# Reading a minibinder's interface with a tetratricopeptide repeat protein

The target, a tetratricopeptide repeat protein or one domain of it: MSPFDPLLFKMLGTRALAHARLGHFDEAAEWAVKAAARLNAYANILAIAAHCLALAGRQREASAYTLTIHAMLPDYRTTDFLDAFRFTKEVEVMFRSLSGQIGMA

The starting design, an 80-residue minibinder: SDEEDELLKELLKIVDELTDNPDEVIDALESGDSSSSSSSVSKIKSKMEKLNLDPKDPSDIIKFIEYLENFFRSVLFDKD

Computed backbone of the complex, before any changes:
Amino acid sequence: MSPFDPLLFKMLGTRALAHARLGHFDEAAEWAVKAAARLNAYANILAIAAHCLALAGRQREASAYTLTIHAMLPDYRTTDFLDAFRFTKEVEVMFRSLSGQIGMA
Amino acid sequence: SDEEDELLKELLKIVDELTDNPDEVIDALESGDSSSSSSSVSKIKSKMEKLNLDPKDPSDIIKFIEYLENFFRSVLFDKD
């Protein structure tokens, strides 16, 4: 195991978001699911997976992450996700458009 | 910008390779060997050298990973 693994694992969510910004939706979903699979993943990290899976057209998986989030935070919405990360406008618009289809409106 | 997006693509490929084969890539950087990971290792060396970071120095490899994280955050998140 590399001594750099903790730093690289910290970046899993950021890498998913970078792929999403570039329109690499399948890759974004794969990295986001890896980030969400870490022990102790928080609602904001799970929300990366929900939104990236929806971008990739993997709707049922995206909705499953919404249910997981809502088990802990019943009122969690895409606006909370956007407030937590404060994305640039281009990325924000992309994610905001998904809120209805993933049950986070 | 087109220039920012191209740099993002380049650096993202580097980080993806580091995540897939971290020990192999880092060992190649420290040894100067370019055998099994030569394309990605060469790109990493070139970028590190432009930043005045020594690819054979583990503390400079850490600084490079931090630079990558900071760059991704700068293009993804609005500070305003």

The site is largely helical. It runs from the target's nonpolar Phe4, Leu7, Leu8 and Met11, past Arg15, to Ala18, Arg21 and Leu22, beside a loop carrying Arg86, Phe87 and Thr88. The binder meets it mainly with helices 1 and 4 and its tail.

All structures and outcomes here are predictions, with no measured affinity behind them. Each step alters the working design, meaning the best binder so far, and is compared with it.

## 1. Leu8Ile + Asp16Ser

Q: Binder Leu8 rests against target Ala18 and Leu22, while Asp16 grazes target Arg15 and Trp31. What do isoleucine and serine do here?

A: The variant ranks far worse and has no reliable placement on the target. Losing a negative charge near target Arg15 may matter, but the two substitutions cannot be separated.

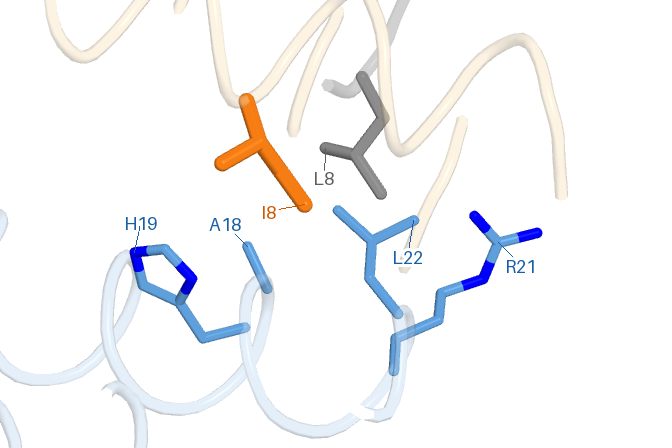
Leu8Ile overlaid on the earlier pose near target Ala18 and Leu22, with the old side chain gray, the new one orange and target residues blue. Here and below, any dashes link polar atoms that lie close in one sampled model; the discussion ignores those that don't recur across predictions.

## 2. Leu12Lys + Pro22Ala + Glu69Ala

Q: Binder Leu12 touches target Ala18 and His19, Pro22 touches target Ser2, and Glu69 touches target Met11. How do a lysine and two alanines fare?

A: They are expected to reduce affinity sharply, and the binding mode becomes uncertain. Lysine may be ill-suited to a nonpolar contact near target Arg15, while the alanines offer less surface.

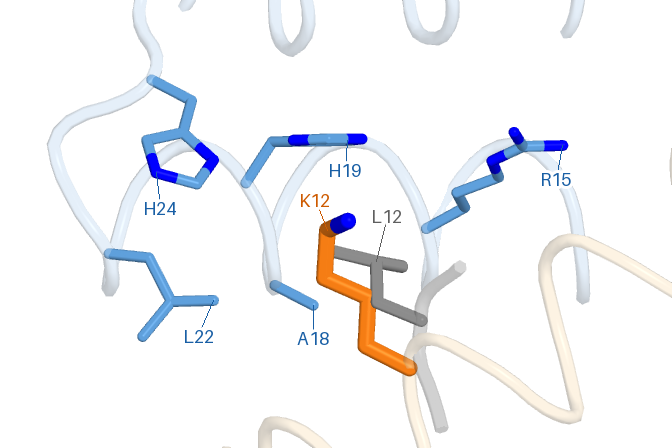
Leu12Lys near target Arg15, Ala18 and His19.

## 3. Glu69Asp + Leu76Lys

Q: Binder Glu69 meets target Met11. Leu76 lies among target Leu17, Ala18 and Arg21, its backbone hydrogen-bonded to target Thr88. What follows from shortening one and charging the other?

A: The pair underperforms badly in silico, leaving no trustworthy complex. Burying a lysine beside the target's positive Arg21 is a plausible cause.

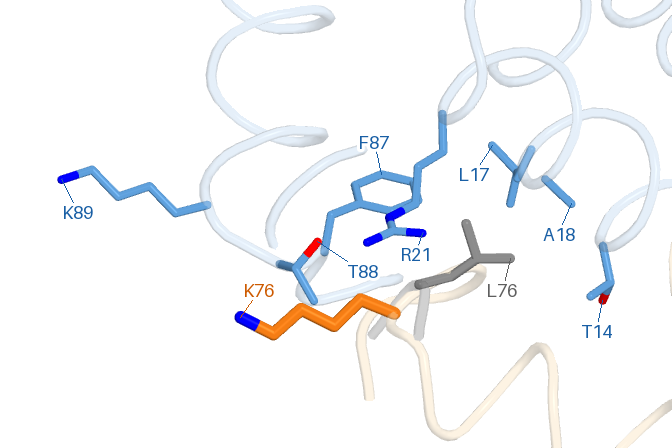
Leu76Lys overlaid on the earlier pose near target Leu17, Ala18 and Arg21.

## 4. Asp16Leu + Thr19Asp

Q: Binder Asp16 brushes target Arg15 and Trp31, and Thr19 hydrogen-bonds to that arginine. What happens when the negative charge moves from 16 to 19?

A: The move is predicted to be strongly deleterious, with no dependable pose. Aspartate could pair with arginine, but position 19 also lies near target Leu8 and Leu12, which may disfavor a charge.

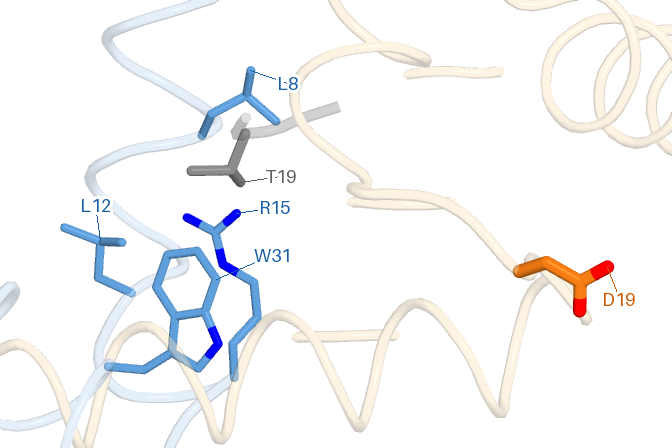
Thr19Asp overlaid on the earlier pose near target Leu8, Leu12 and Arg15.

## 5. Asp80Gln

Q: Binder Asp80, ending the tail, makes only glancing contact with target Arg86. Does glutamine change anything?

A: It ranks about the same and is not kept. Gln80 lies along target Arg86 and hydrogen-bonds to it, but contacts at a mobile chain end probably count for little.

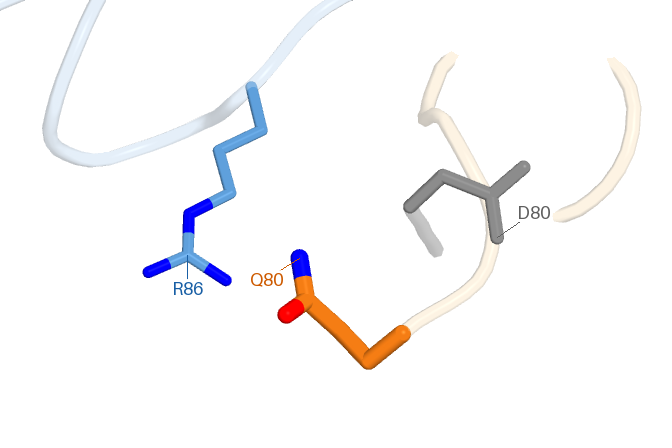
Asp80Gln beside target Arg86, with the old binder overlaid on the new pose.

## 6. Leu8Met + Asp16Tyr + Phe77Met

Q: Binder Leu8 contacts target Ala18 and Leu22, Asp16 skims target Arg15 and Trp31, and Phe77 nestles among target Leu17, Phe85 and Phe87. How does this trio fare?

A: It ranks far worse and finds no convincing placement. Methionine may fill the aromatic pocket less well than phenylalanine, though either other substitution could be responsible.

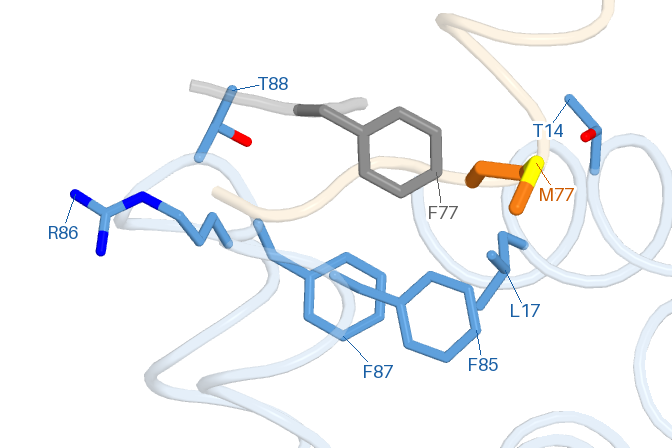
Phe77Met overlaid on the earlier pose near target Leu17, Phe85 and Phe87.

## 7. Asp16Leu + Ile65Glu

Q: Binder Asp16 sits at the edge of target Arg15 and Trp31, and Ile65 covers target Phe4 and Leu7. What comes of leucine at 16 and glutamate at 65?

A: A large loss of affinity is expected, and no pose is well supported. Glutamate probably pays heavily to shed water against this nonpolar patch, although Asp16 is also gone.

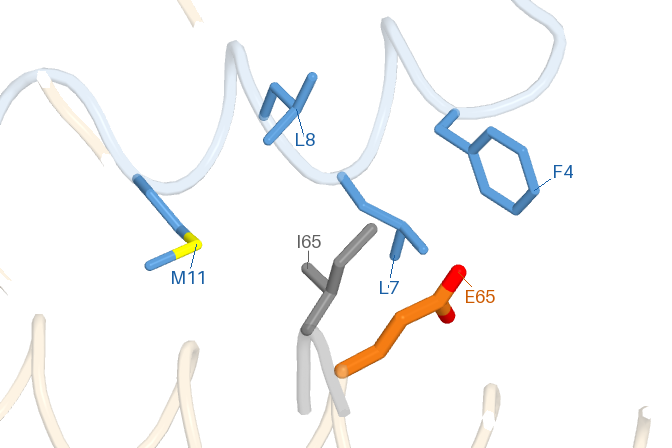
Ile65Glu overlaid on the earlier pose near target Phe4, Leu7 and Leu8.

## 8. Val15Phe + Asp20Leu

Q: Binder Val15 leans on target Arg15, and Asp20 has no lasting partner. What do two larger nonpolar residues bring?

A: The variant underperforms in silico. Phe15 reaches target Leu8, Met11 and Arg15, and Leu20 meets target Trp31. Binder Glu69 gains a salt bridge to target Lys10, while Lys9 leaves target Leu22. These mostly added contacts do not explain the decline.

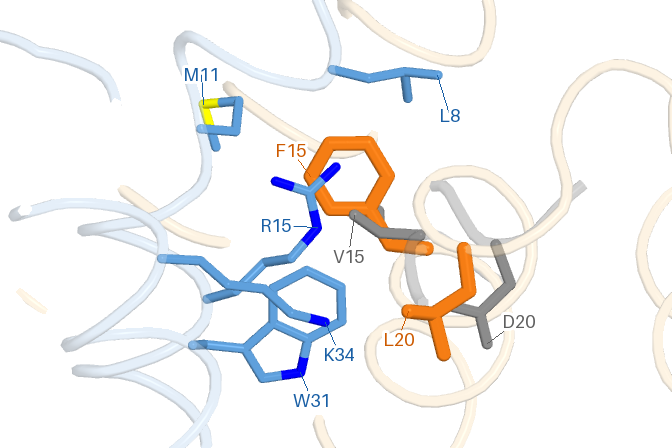
Val15Phe + Asp20Leu near target Leu8, Met11, Arg15 and Trp31.

## 9. Val15Tyr + Asp16Met + Asp78Trp

Q: Binder Val15 touches target Arg15, Asp16 lightly meets target Arg15 and Trp31, and Asp78 pairs its backbone with target Arg86. What is the effect of more bulk at all three?

A: It is predicted to be severely deleterious, and the complex cannot be placed reliably. Crowding is possible, but this is also another variant lacking Asp16.

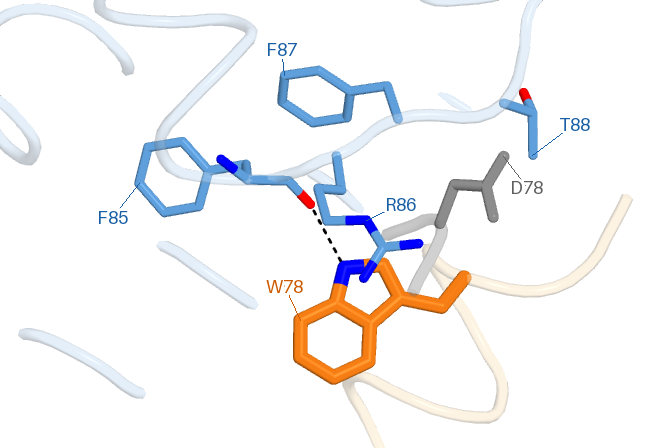
Asp78Trp near target Phe85, Arg86 and Phe87.

## 10. Glu4Asp

Q: Binder Glu4 forms a salt bridge with target Arg21. Does a shorter acid make a difference?

A: The substitution is predicted to be neutral and is set aside. Asp4 holds no steady contact, so the bridge seems dispensable, perhaps because binder Asp5 also pairs with that arginine.

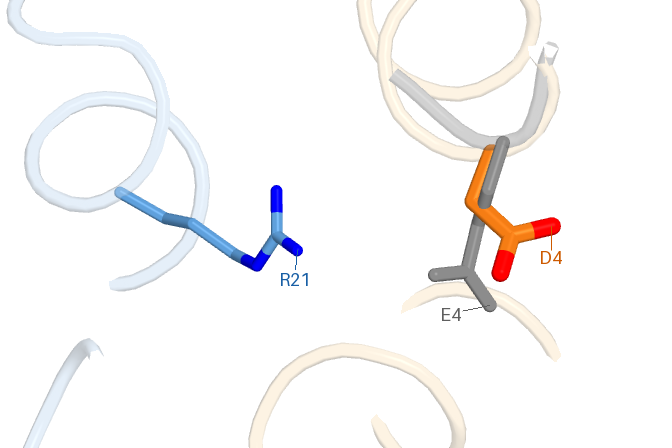
Glu4Asp beside target Arg21.

## 11. Thr19Leu + Glu69Leu

Q: Binder Thr19 hydrogen-bonds to target Arg15, and Glu69 lies against target Met11. How do two leucines compare?

A: They rank far better, and both enter the working design. Leu19 contacts target Leu8, Met11 and Arg15, while Leu69 contacts target Lys10 and Met11. Binder Leu68 also reaches that methionine, Glu66 meets target Leu7, and Asp16 gains a backbone hydrogen bond with target Arg15, which Val15 leaves.

Enclosing target Met11 in nonpolar side chains likely outweighs the lost threonine bond, though neither leucine can be credited alone.

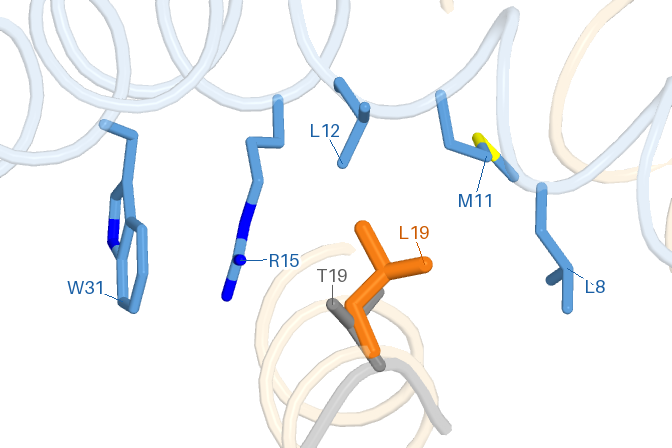
Thr19Leu near target Leu8, Met11 and Arg15.

## 12. Asp2Lys + Ile65Met + Asp78Lys

Q: Binder Asp2 has no regular partner, Ile65 covers target Phe4, Leu7 and Leu8, and Asp78 bonds to target Arg86 backbone to backbone. What do two lysines and a methionine do?

A: Together they are expected to enhance affinity, and all three are carried forward. Lys2 stays free. Met65 touches target Phe4, Leu7 and Met11, and binder Leu18 also meets that methionine. Lys78 keeps the backbone bond, lies along target Arg86 and Phe87, and forms a salt bridge with target Glu92. The new charge pair, the adjusted packing or both may explain the gain.

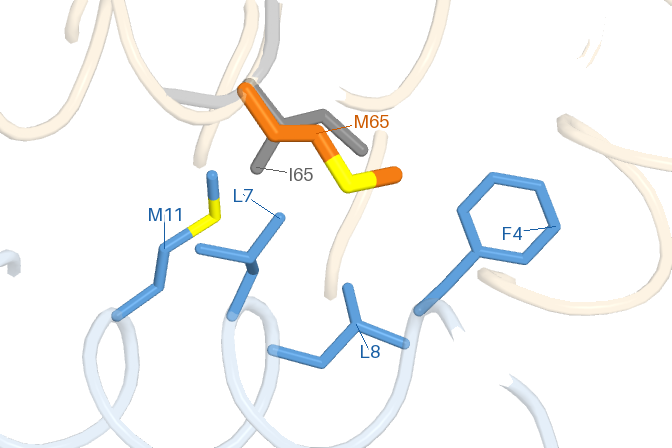
Ile65Met among target Phe4, Leu7, Leu8 and Met11.

## 13. Met65Glu + Glu66Ile

Q: Binder Met65 spans target Phe4, Leu7 and Met11, and Glu66 touches target Leu7. What if the acidic and nonpolar positions trade places?

A: The result ranks far worse. Glu65 touches only target Leu8, Ile66 finds no stable partner, and binder Asp16 loses target Arg15. Together with step 7, this suggests that position 65 needs a nonpolar side chain.

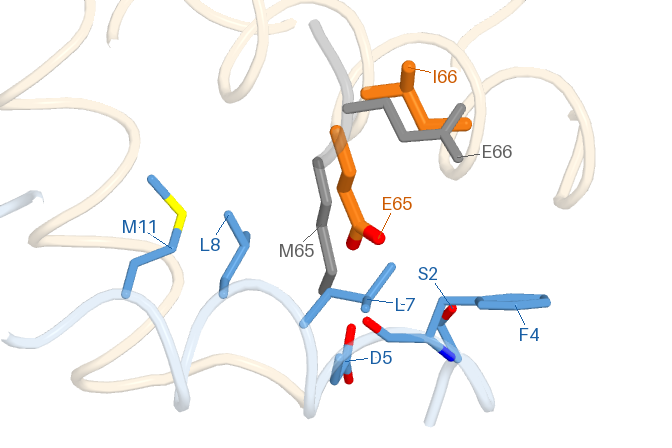
Met65Glu + Glu66Ile near target Phe4, Leu7, Leu8 and Met11.

## 14. Glu66Lys

Q: Binder Glu66 rests beside target Leu7. Does reversing its charge matter?

A: The variant performs about equally in silico and is not adopted. Lys66 still touches target Leu7, though binder Ile62 no longer does. The contact probably uses the side chain's carbon stem, leaving either charge in water.

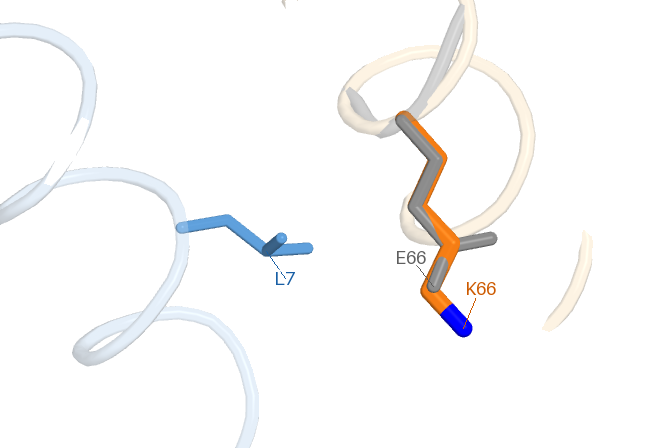
Glu66Lys beside target Leu7.

## 15. Lys9Asp + Leu76Trp + Phe77Met

Q: Binder Lys9 touches target Leu22, Leu76 contacts target Leu17, Ala18 and Arg21, and Phe77 sits against target Leu17, Phe85 and Phe87. How does this combination fare?

A: It is expected to reduce affinity greatly. Trp76 spreads over target Thr14, Leu17, Ala18, Phe85 and Phe87, while Met77 only skims the target loop. Asp9 loses its contact, and binder Asp5 loses its bridge to target Arg21. Tryptophan seems to take over the aromatic pocket at the cost of the surrounding fit.

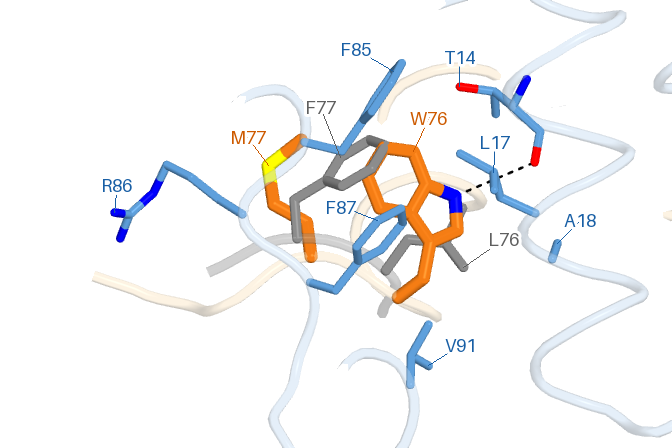
Leu76Trp + Phe77Met near target Thr14, Leu17, Phe85 and Phe87.

## 16. Ile26Leu + Met65Ile + Lys78His

Q: Binder Ile26 touches target Phe4, Met65 touches target Phe4, Leu7 and Met11, and Lys78 bridges to target Glu92. What do these fairly conservative substitutions do?

A: They rank worse. Leu26 keeps target Phe4, but Ile65 trades target Met11 for Leu8. His78 retains the backbone pairing and hydrogen-bonds to the backbone of target Phe87, yet lacks the salt bridge. Partly undoing step 12 probably accounts for the drop.

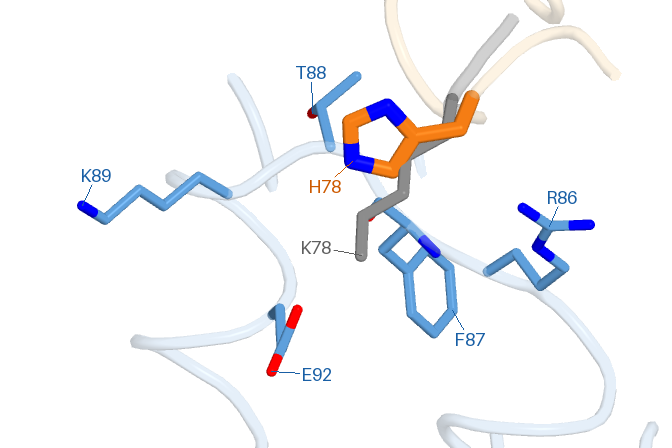
Lys78His near target Arg86, Phe87, Thr88 and Glu92.

## 17. Leu8Ile

Q: Binder Leu8 now contacts only target Leu22. What does isoleucine do on its own?

A: It is predicted to be neutral, so leucine stays. Ile8 touches target Arg21 and Leu22, and either shape seems to fit. This points toward Asp16Ser as the trouble in step 1, although the surrounding design has since changed.

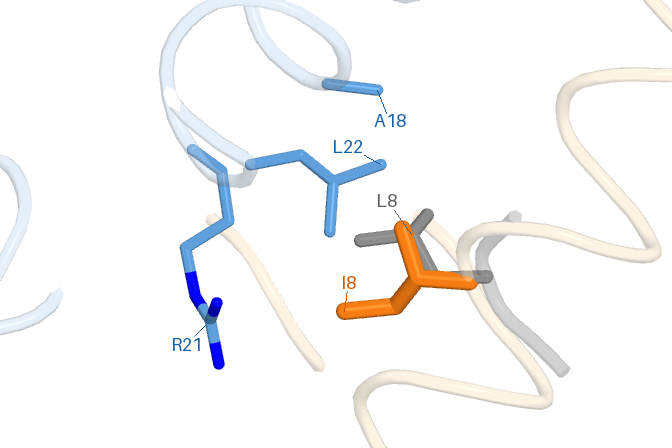
Leu8Ile near target Ala18, Arg21 and Leu22.

## 18. Leu12Tyr + Leu18Trp

Q: Binder Leu12 fits against target Arg15, Ala18 and His19, and Leu18 against target Leu8 and Met11. How do aromatic rings fare here?

A: They underperform by a wide margin in silico, with no credible bound arrangement. One or both may be too large for spaces that leucine fills.

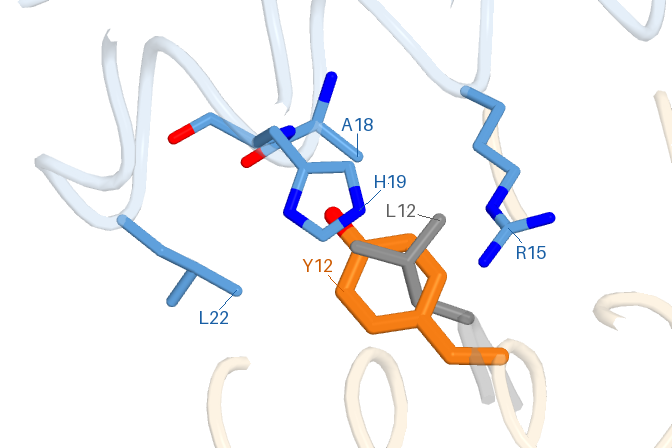
Leu12Tyr near target Arg15, Ala18 and His19.

## 19. Phe72Met

Q: Binder Phe72, in helix 4, contacts target Thr14. What does methionine change?

A: It is predicted to be beneficial and joins the working design. Met72 reaches target Thr14, Arg15 and Ala18. Binder Leu69 gains target Thr14, and Asp16 gains target His19 while giving up its backbone bond with target Arg15. A flexible chain probably follows this helical surface better than a rigid ring.

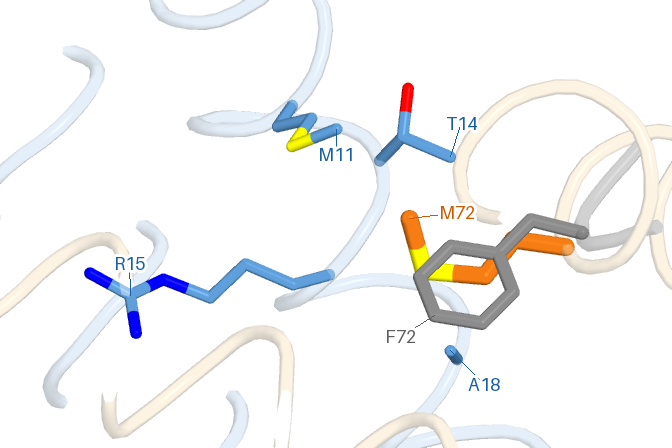
Phe72Met near target Thr14, Arg15 and Ala18.

## The resulting design

The best design overall: SKEEDELLKELLKIVDELLDNPDEVIDALESGDSSSSSSSVSKIKSKMEKLNLDPKDPSDIIKFMEYLLNFMRSVLFKKD

It carries Asp2Lys + Thr19Leu + Ile65Met + Glu69Leu + Phe72Met + Asp78Lys. It ranks far better than the start, and its interface is predicted with confidence.

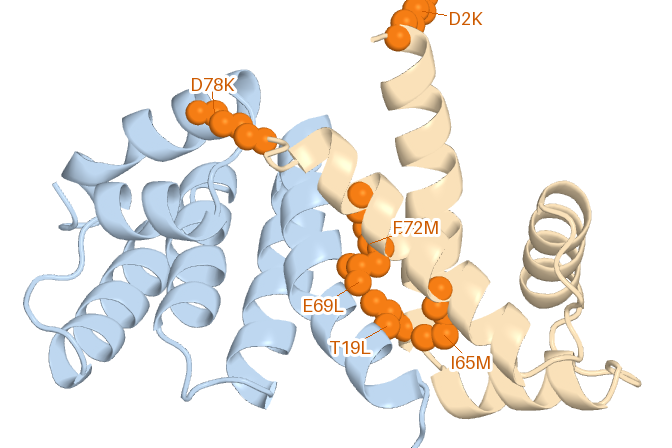
The final complex, with the target pale blue, the binder pale orange and side chains that differ from the start as orange spheres.

## What this target wants

The predictions favor nonpolar cover over target Phe4, Leu7, Leu8 and Met11, supplied by binder Leu18, Leu19, Ile26, Ile61, Ile62, Met65, Leu68 and Leu69. Toward target Ala18, they favor medium-sized side chains: leucine at binder positions 12 and 76, and methionine at 72. Binder Phe77 suits the pocket formed by target Leu17, Phe85 and Phe87.

Polar contacts frame this core. Binder positions 76 and 78 pair their backbones with the target loop, Lys78 bridges to target Glu92, and Asp5 to target Arg21. Binder Asp16, which finally pairs with target Arg15 and His19, looks worth keeping: every variant replacing it ranks far worse, though none replaces it alone. Binder positions 4, 8, 66 and 80 each tolerate a substitution.

The predictions disfavor variants with a charge at binder positions 12, 19, 65 or 76, large rings at 12, 15, 18 or 76, or methionine at 77. Each of these comes with other substitutions, so they are cautions rather than firm rules.